# Shaping a minibinder against an aminoglycoside phosphotransferase domain-containing protein

Target sequence: MGKVKIDAHLVEKLIAEQFPQWQSLPIHPVAQSGWDNRTFHLGEEMVVRLPRHKEYEPQIEKEYQWLPWLSKQLSFQITRPIVLGKPSLAYPWHWSINHWIEGESASRQNIHDIKCFAGALGKCLKEFQSLDAKGGPLAGAHNFYRGGSLNAYDHEMQLAIPKIKNSQEQSLAASLWQESLSSEWRLRPVWVHGDLAVGNILVSNGRLHAFIDFGQLAIGDPACDLVIAWNFFSSEERAMFKNEVQLDNDTWIRALGWALWKTLCWPIKGTNVKQVLHEIYTDYNALK

Starting binder, 63 residues: DKQEEEDVVRKHRVRRLLDALNEANEDADYDVEVKNGIVYLFDNGKIVEVLTFEELFDLLGFP

Here is the predicted structure of the unmutated complex.
Amino acid sequence: MGKVKIDAHLVEKLIAEQFPQWQSLPIHPVAQSGWDNRTFHLGEEMVVRLPRHKEYEPQIEKEYQWLPWLSKQLSFQITRPIVLGKPSLAYPWHWSINHWIEGESASRQNIHDIKCFAGALGKCLKEFQSLDAKGGPLAGAHNFYRGGSLNAYDHEMQLAIPKIKNSQEQSLAASLWQESLSSEWRLRPVWVHGDLAVGNILVSNGRLHAFIDFGQLAIGDPACDLVIAWNFFSSEERAMFKNEVQLDNDTWIRALGWALWKTLCWPIKGTNVKQVLHEIYTDYNALK
Amino acid sequence: DKQEEEDVVRKHRVRRLLDALNEANEDADYDVEVKNGIVYLFDNGKIVEVLTFEELFDLLGFP
Repeated sequence: MGKVKIDAHLVEKLIAEQFPQWQSLPIHPVAQSGWDNRTFHLGEEMVVRLPRHKEYEPQIEKEYQWLPWLSKQLSFQITRPIVLGKPSLAYPWHWSINHWIEGESASRQNIHDIKCFAGALGKCLKEFQSLDAKGGPLAGAHNFYRGGSLNAYDHEMQLAIPKIKNSQEQSLAASLWQESLSSEWRLRPVWVHGDLAVGNILVSNGRLHAFIDFGQLAIGDPACDLVIAWNFFSSEERAMFKNEVQLDNDTWIRALGWALWKTLCWPIKGTNVKQVLHEIYTDYNALK
Repeated sequence: DKQEEEDVVRKHRVRRLLDALNEANEDADYDVEVKNGIVYLFDNGKIVEVLTFEELFDLLGFP
């Protein structure tokens, strides 16, 4: 397993070799680099995306294969690939150049009306889930089983749940987790983003503008895309989101399972974990 | 296979943690391989630890 150094110098070399029409454009890192892929500005209208490890290469190929068609079908913006870079002596995996989409990552500070944003997000997800999914990539290793069974996450949860100090909360978490594992999406697979968090939603003029970073794109169970209901929204905003996305109660049970995993195992920095868990348990009890 | 799926997910989380450590320390080049629930931790291409995921997560201090 060889280490590949990914910096602006490497990107300059790749552009000069494979896309020399753009070799004069300035290249510099995007301010927030992603976890699985490194990203660089290419001029003012493009972004370069390079996987950090071989296992992430399918994310690039999948985005190039599906996002052009998906973007044409949607009323809102998503990542739009331009070209697919090829493996070479300088860099051994596929890479991509995409259109740059203006906007800032969503936050409570840059959204004019959070309730309207919650409703708009629900409508965008419903639209995304309505698109023809025939032939799409099922959940698998390529996307860490997002949109698939929660079973892929069970070992982490079997370690985490016993560590909950309050015995009643521990029992609730165990009950929720077991119910979410026994629940299945029984309809046609739908498109899922797989990593829908505020960092992957762009805001422009105080409103929802775009989804980005489709590295975990799949077809399957939409429950994994609903975690933002607890990661970002208050109770009233969550209700607006839920009303617009219009999914069945069993799907919301599985969404609570995903939210429980995220909150116990991988909370977003600064999360009030105790409060988020309280809201998860409250919503679970209301759905039983 | 459930074990294979769990290995993929857990390796991904470990890899993200190792990437953060590598960015914080220019001399480090940590990487991971997983086979049948056994973690092979590398530093600069050489194995430095062989652990279960449970042992590694306990060492790193997360659930």

The binder's first helix lies across the target's aromatic F144, Y145 and W266 and its charged D36, R38, R52 and E55. The second helix approaches the target's H155 and L159. Every structure and binding effect here is a computational prediction, not a measurement. Each variant is built from and compared with the reference, the best design so far.

## The first helix

Does V9M/K11D bring about stronger binding than the starting design?

Result: No, predicted binding weakens sharply. In the reference, the binder's V9 rests against target A152 and Y153, and its K11 pairs with target E55. Methionine may crowd that spot and aspartate may repel E55, but the variant cannot be placed reliably, so both ideas are conjecture.

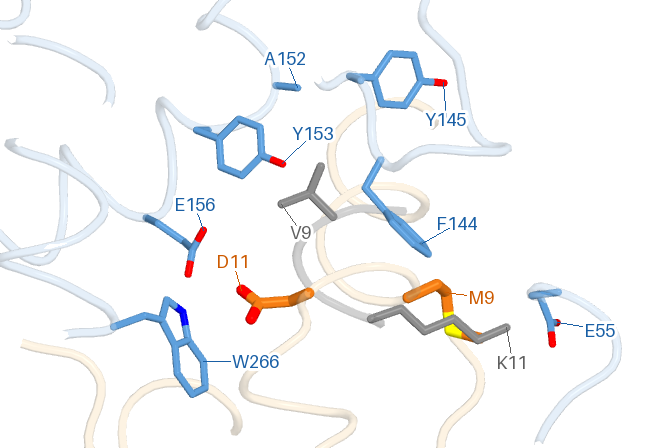
V9M/K11D laid onto the reference pose near target E55, A152 and Y153, with old side chains gray, new ones orange and target residues blue. Throughout, dashed lines are the polar contacts of just the one model drawn; the discussion ignores those that don't recur across predictions.

Which direction does binding move with E5V/R16W?

Result: Nowhere; the prediction stays about flat. Valine keeps the contacts with target Y145 and A152. Tryptophan trades a salt bridge to target D36 for a hydrogen bond and reaches target W266, so gains and losses may cancel.

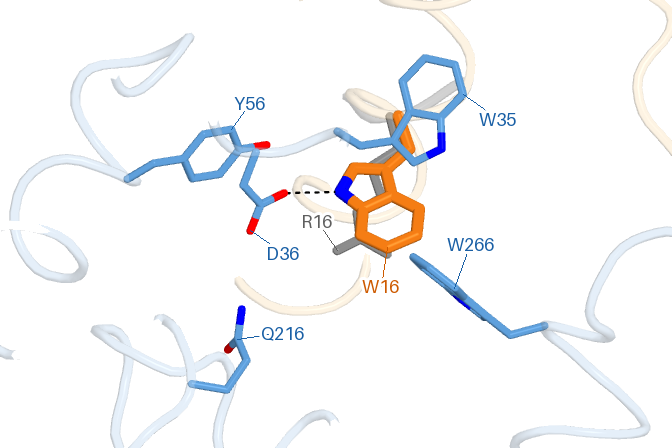
R16W beside target W35, D36 and W266.

Does R13W help or hurt?

Result: Neither, as modelled. Both side chains lie against target W261 and W266. Removing a positive charge near target R146 and K262 brings no evident benefit.

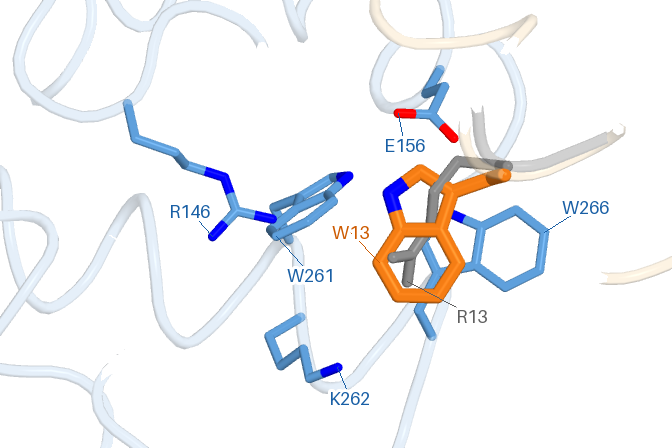
R13W among target R146, W261, K262 and W266.

## The strands and the middle of the first helix

Would the D31L variant bind more weakly than the reference, or more strongly?

Result: More weakly, the prediction says. Either side chain only grazes target H53. The binder's D19 loses its salt bridge to target R52, so the cost may be indirect.

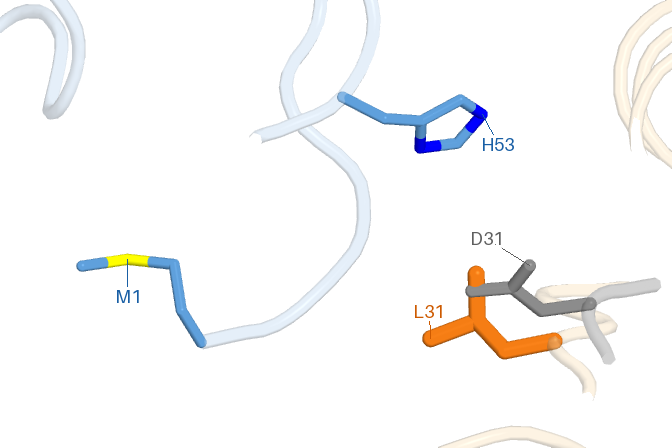
D31L near target M1 and H53.

Is the E5M/H12R variant worth pursuing for binding?

Result: Yes, it is predicted to bind better and becomes the reference. Arginine turns histidine's hydrogen bond with target D36 into a salt bridge and stays against target F144, though it nears the target's positive R146. Methionine adds target N151 to the contacts with Y145 and A152. Either edit could supply the gain.

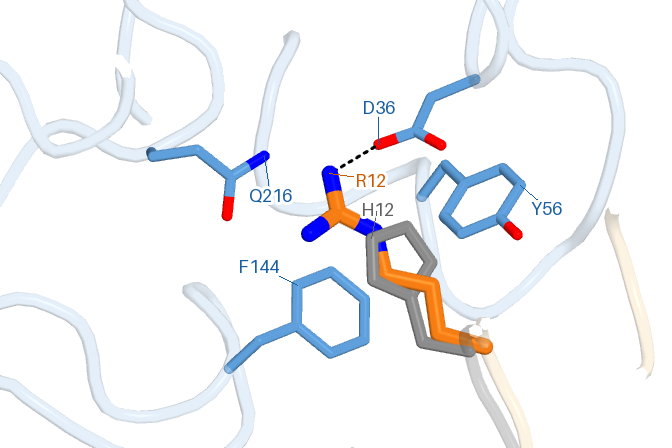
H12R beside target D36, Y56 and F144.

What is the expected effect of K11Y/R15L on binding?

Result: It is expected to diminish binding. Both new side chains touch target E55, but neither can replace the arginine's salt bridge to it. Removing both positive charges beside this acid may be the cost, though contacts with target K3 also disappear.

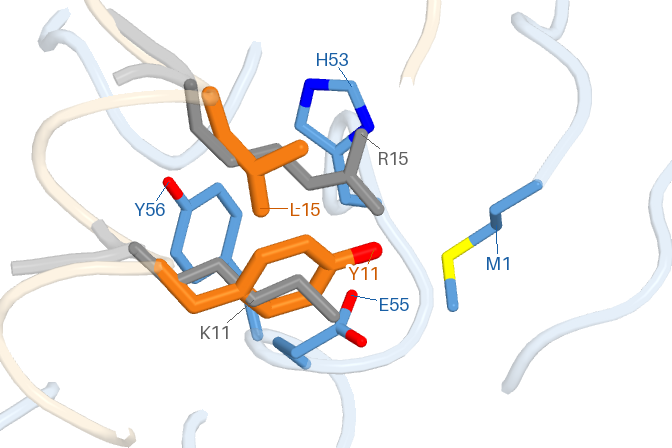
K11Y/R15L near target H53, E55 and Y56.

Does I47L bring about stronger binding than the reference?

Result: No; computed binding roughly matches the reference. Neither side chain at this strand position keeps any contact with the target, and the edit is not retained.

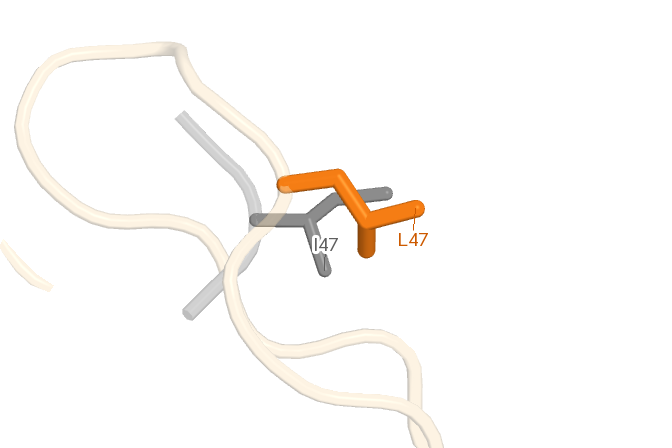
I47L, with no target residue close enough to draw.

## The two helices and the binder's tail

Which direction does binding move with F57M?

Result: Upward in the prediction, making this the new reference. Phenylalanine has no stable target contact, and methionine merely brushes target L159, which explains little. A subtle repositioning may matter, since the binder's R13 now meets target C265 and backbone hydrogen bonds form with target R52 and K3.

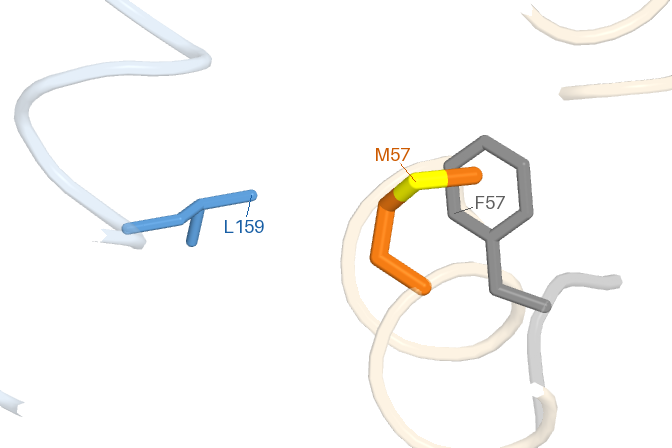
F57M near target L159.

Does E6I/E23W help or hurt?

Result: It hurts predicted binding. Isoleucine keeps contact with target A152 but loses glutamate's hydrogen bond to the backbone of target H155. Tryptophan leans on target R52, giving up salt bridges to both R38 and R52. Nonpolar contact seems a poor substitute at one or both sites.

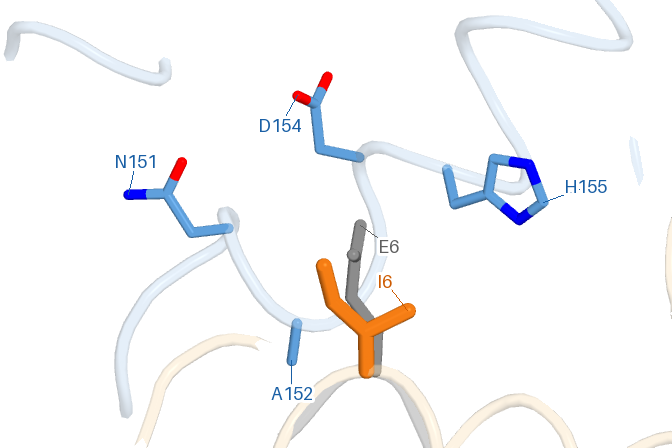
E6I beside target A152, D154 and H155.

Would the E6P/R13M variant bind more weakly than the reference, or more strongly?

Result: Far more weakly, by prediction. In this reference, the binder's R13 forms a salt bridge with target E156 and a hydrogen bond to the backbone of target C265; methionine makes neither. Proline loses the bond to target H155 and may distort the helix, so either edit could be responsible.

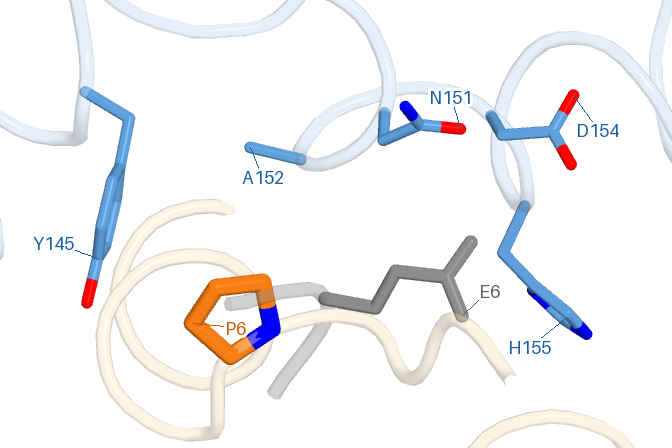
E6P beside target Y145, A152 and H155.

Is the R13F/P63E variant worth pursuing for binding?

Result: No, it is predicted to bind far worse. Phenylalanine keeps contact with target W266 but loses E156 and C265. At the tail, glutamate gives up proline's contact with target A160 and scarcely reaches K163. Losing arginine's polar bonds is a plausible cause, though the pair does not isolate it.

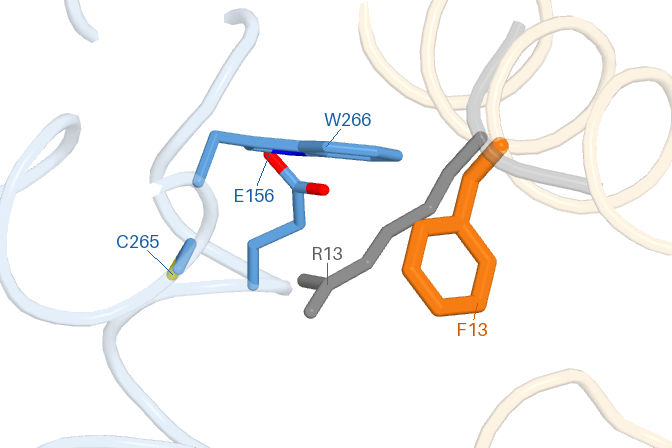
R13F beside target E156, C265 and W266.

What is the expected effect of F53I on binding?

Result: It is expected to diminish binding. The binder's phenylalanine spans target H155, E156 and L159, whereas isoleucine only skims H155. The smaller side chain probably cannot cover this face of the target helix.

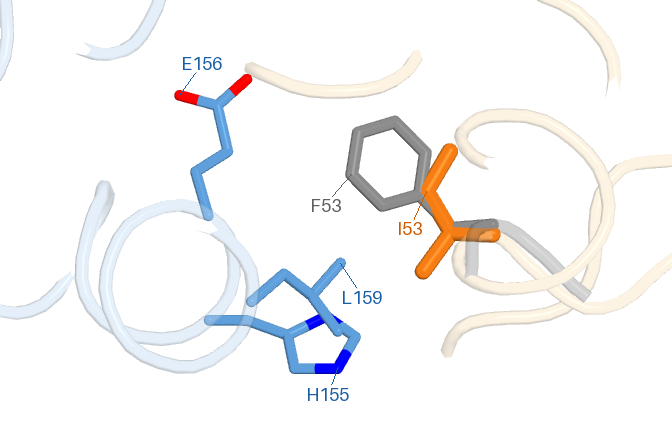
F53I facing target H155, E156 and L159.

Does V32A/F62W bring about stronger binding than the reference?

Result: Yes, stronger binding is predicted, and both edits enter the reference. The binder's F62 offers a backbone hydrogen bond to target K163, while tryptophan settles against target E156, L159 and C265. Its larger ring is the likelier contributor, since binder position 32 has no lasting target contact before or after, but neither edit is tested alone.

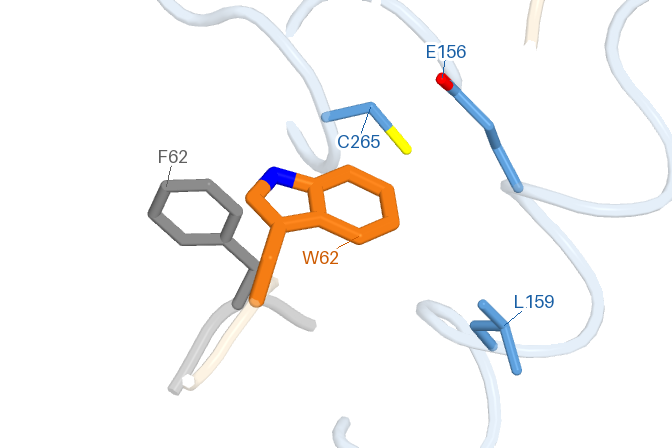
F62W beside target E156, L159 and C265.

Which direction does binding move with R13P/R15M?

Result: Steeply downward, as computed. Proline loses the bonds to target E156 and C265 and may kink the helix. Methionine stays against target H53 but drops the salt bridge to E55, which the binder's K11 picks up.

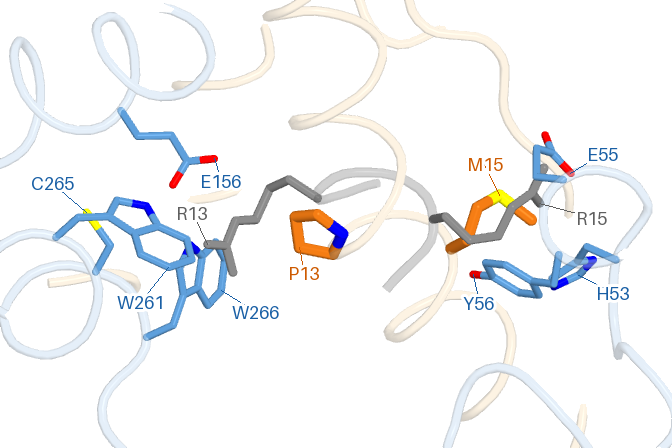
R13P/R15M near target H53, E55, E156 and C265.

Does R15L/E23D help or hurt?

Result: Neither, in the prediction, so the reference stands. Aspartate preserves the salt bridges to target R38 and R52. Leucine loses the one to target E55, but the binder's K11 steps in. That rescue is unavailable in K11Y/R15L, which may explain their different outcomes.

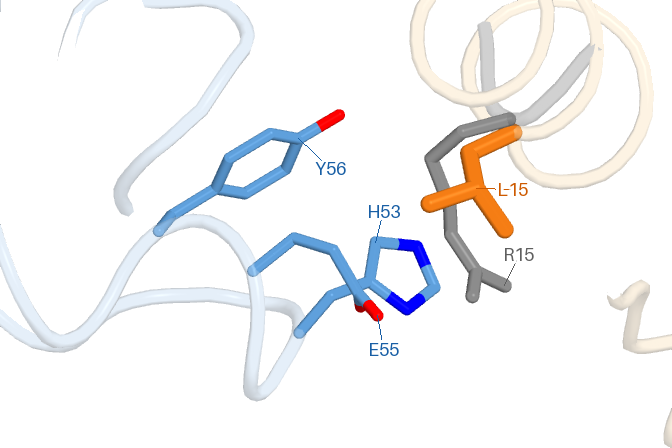
R15L beside target H53, E55 and Y56.

Would the M57G variant bind more weakly than the reference, or more strongly?

Result: More weakly, as modelled. Methionine now rests against target L159, and glycine has no side chain to do so. Its flexibility may also loosen the second helix.

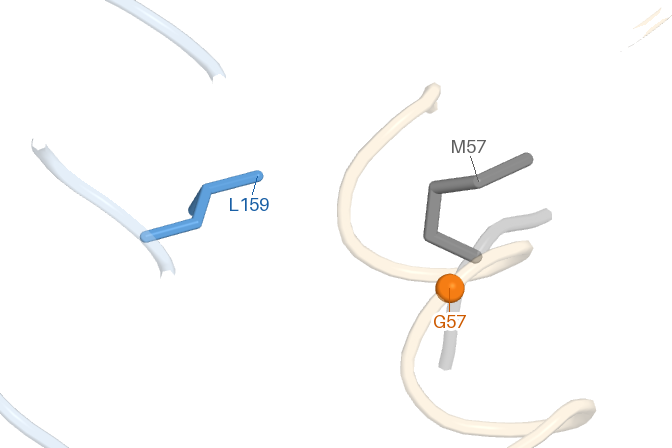
M57G near target L159.

## The whole interface

The best design carries E5M/H12R/V32A/F57M/F62W and is predicted to bind far better than the start.

Final sequence: DKQEMEDVVRKRRVRRLLDALNEANEDADYDAEVKNGIVYLFDNGKIVEVLTFEELMDLLGWP

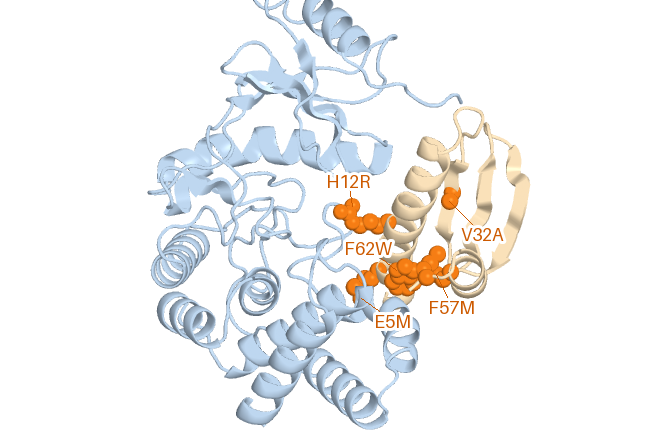
The final complex, with the target pale blue, the binder pale orange and side chains that differ from the start as orange spheres.

Along the binder's first helix, the predictions favor complementary charges: R12 for target D36, R13 for target E156, a positive residue at 11 or 15 for target E55, and an acid at 23 for target R38 and R52. The case for R13 depends on context. Tryptophan is tolerated before the bonds to E156 and C265 appear, and every later replacement comes with a second edit.

The favored design also places its nonpolar M5, V8 and V9 over the patch around target Y145 and A152, with its E6 bonding to the backbone of target H155. Around target L159, the predictions favor substantial hydrophobic side chains: phenylalanine at binder position 53, methionine at 57 and probably tryptophan at 62.

They disfavor shrinking positions 53 or 57, leucine at 31, and variants that put proline in the first helix or leave the target's E55, E156 or R38 without a charged partner.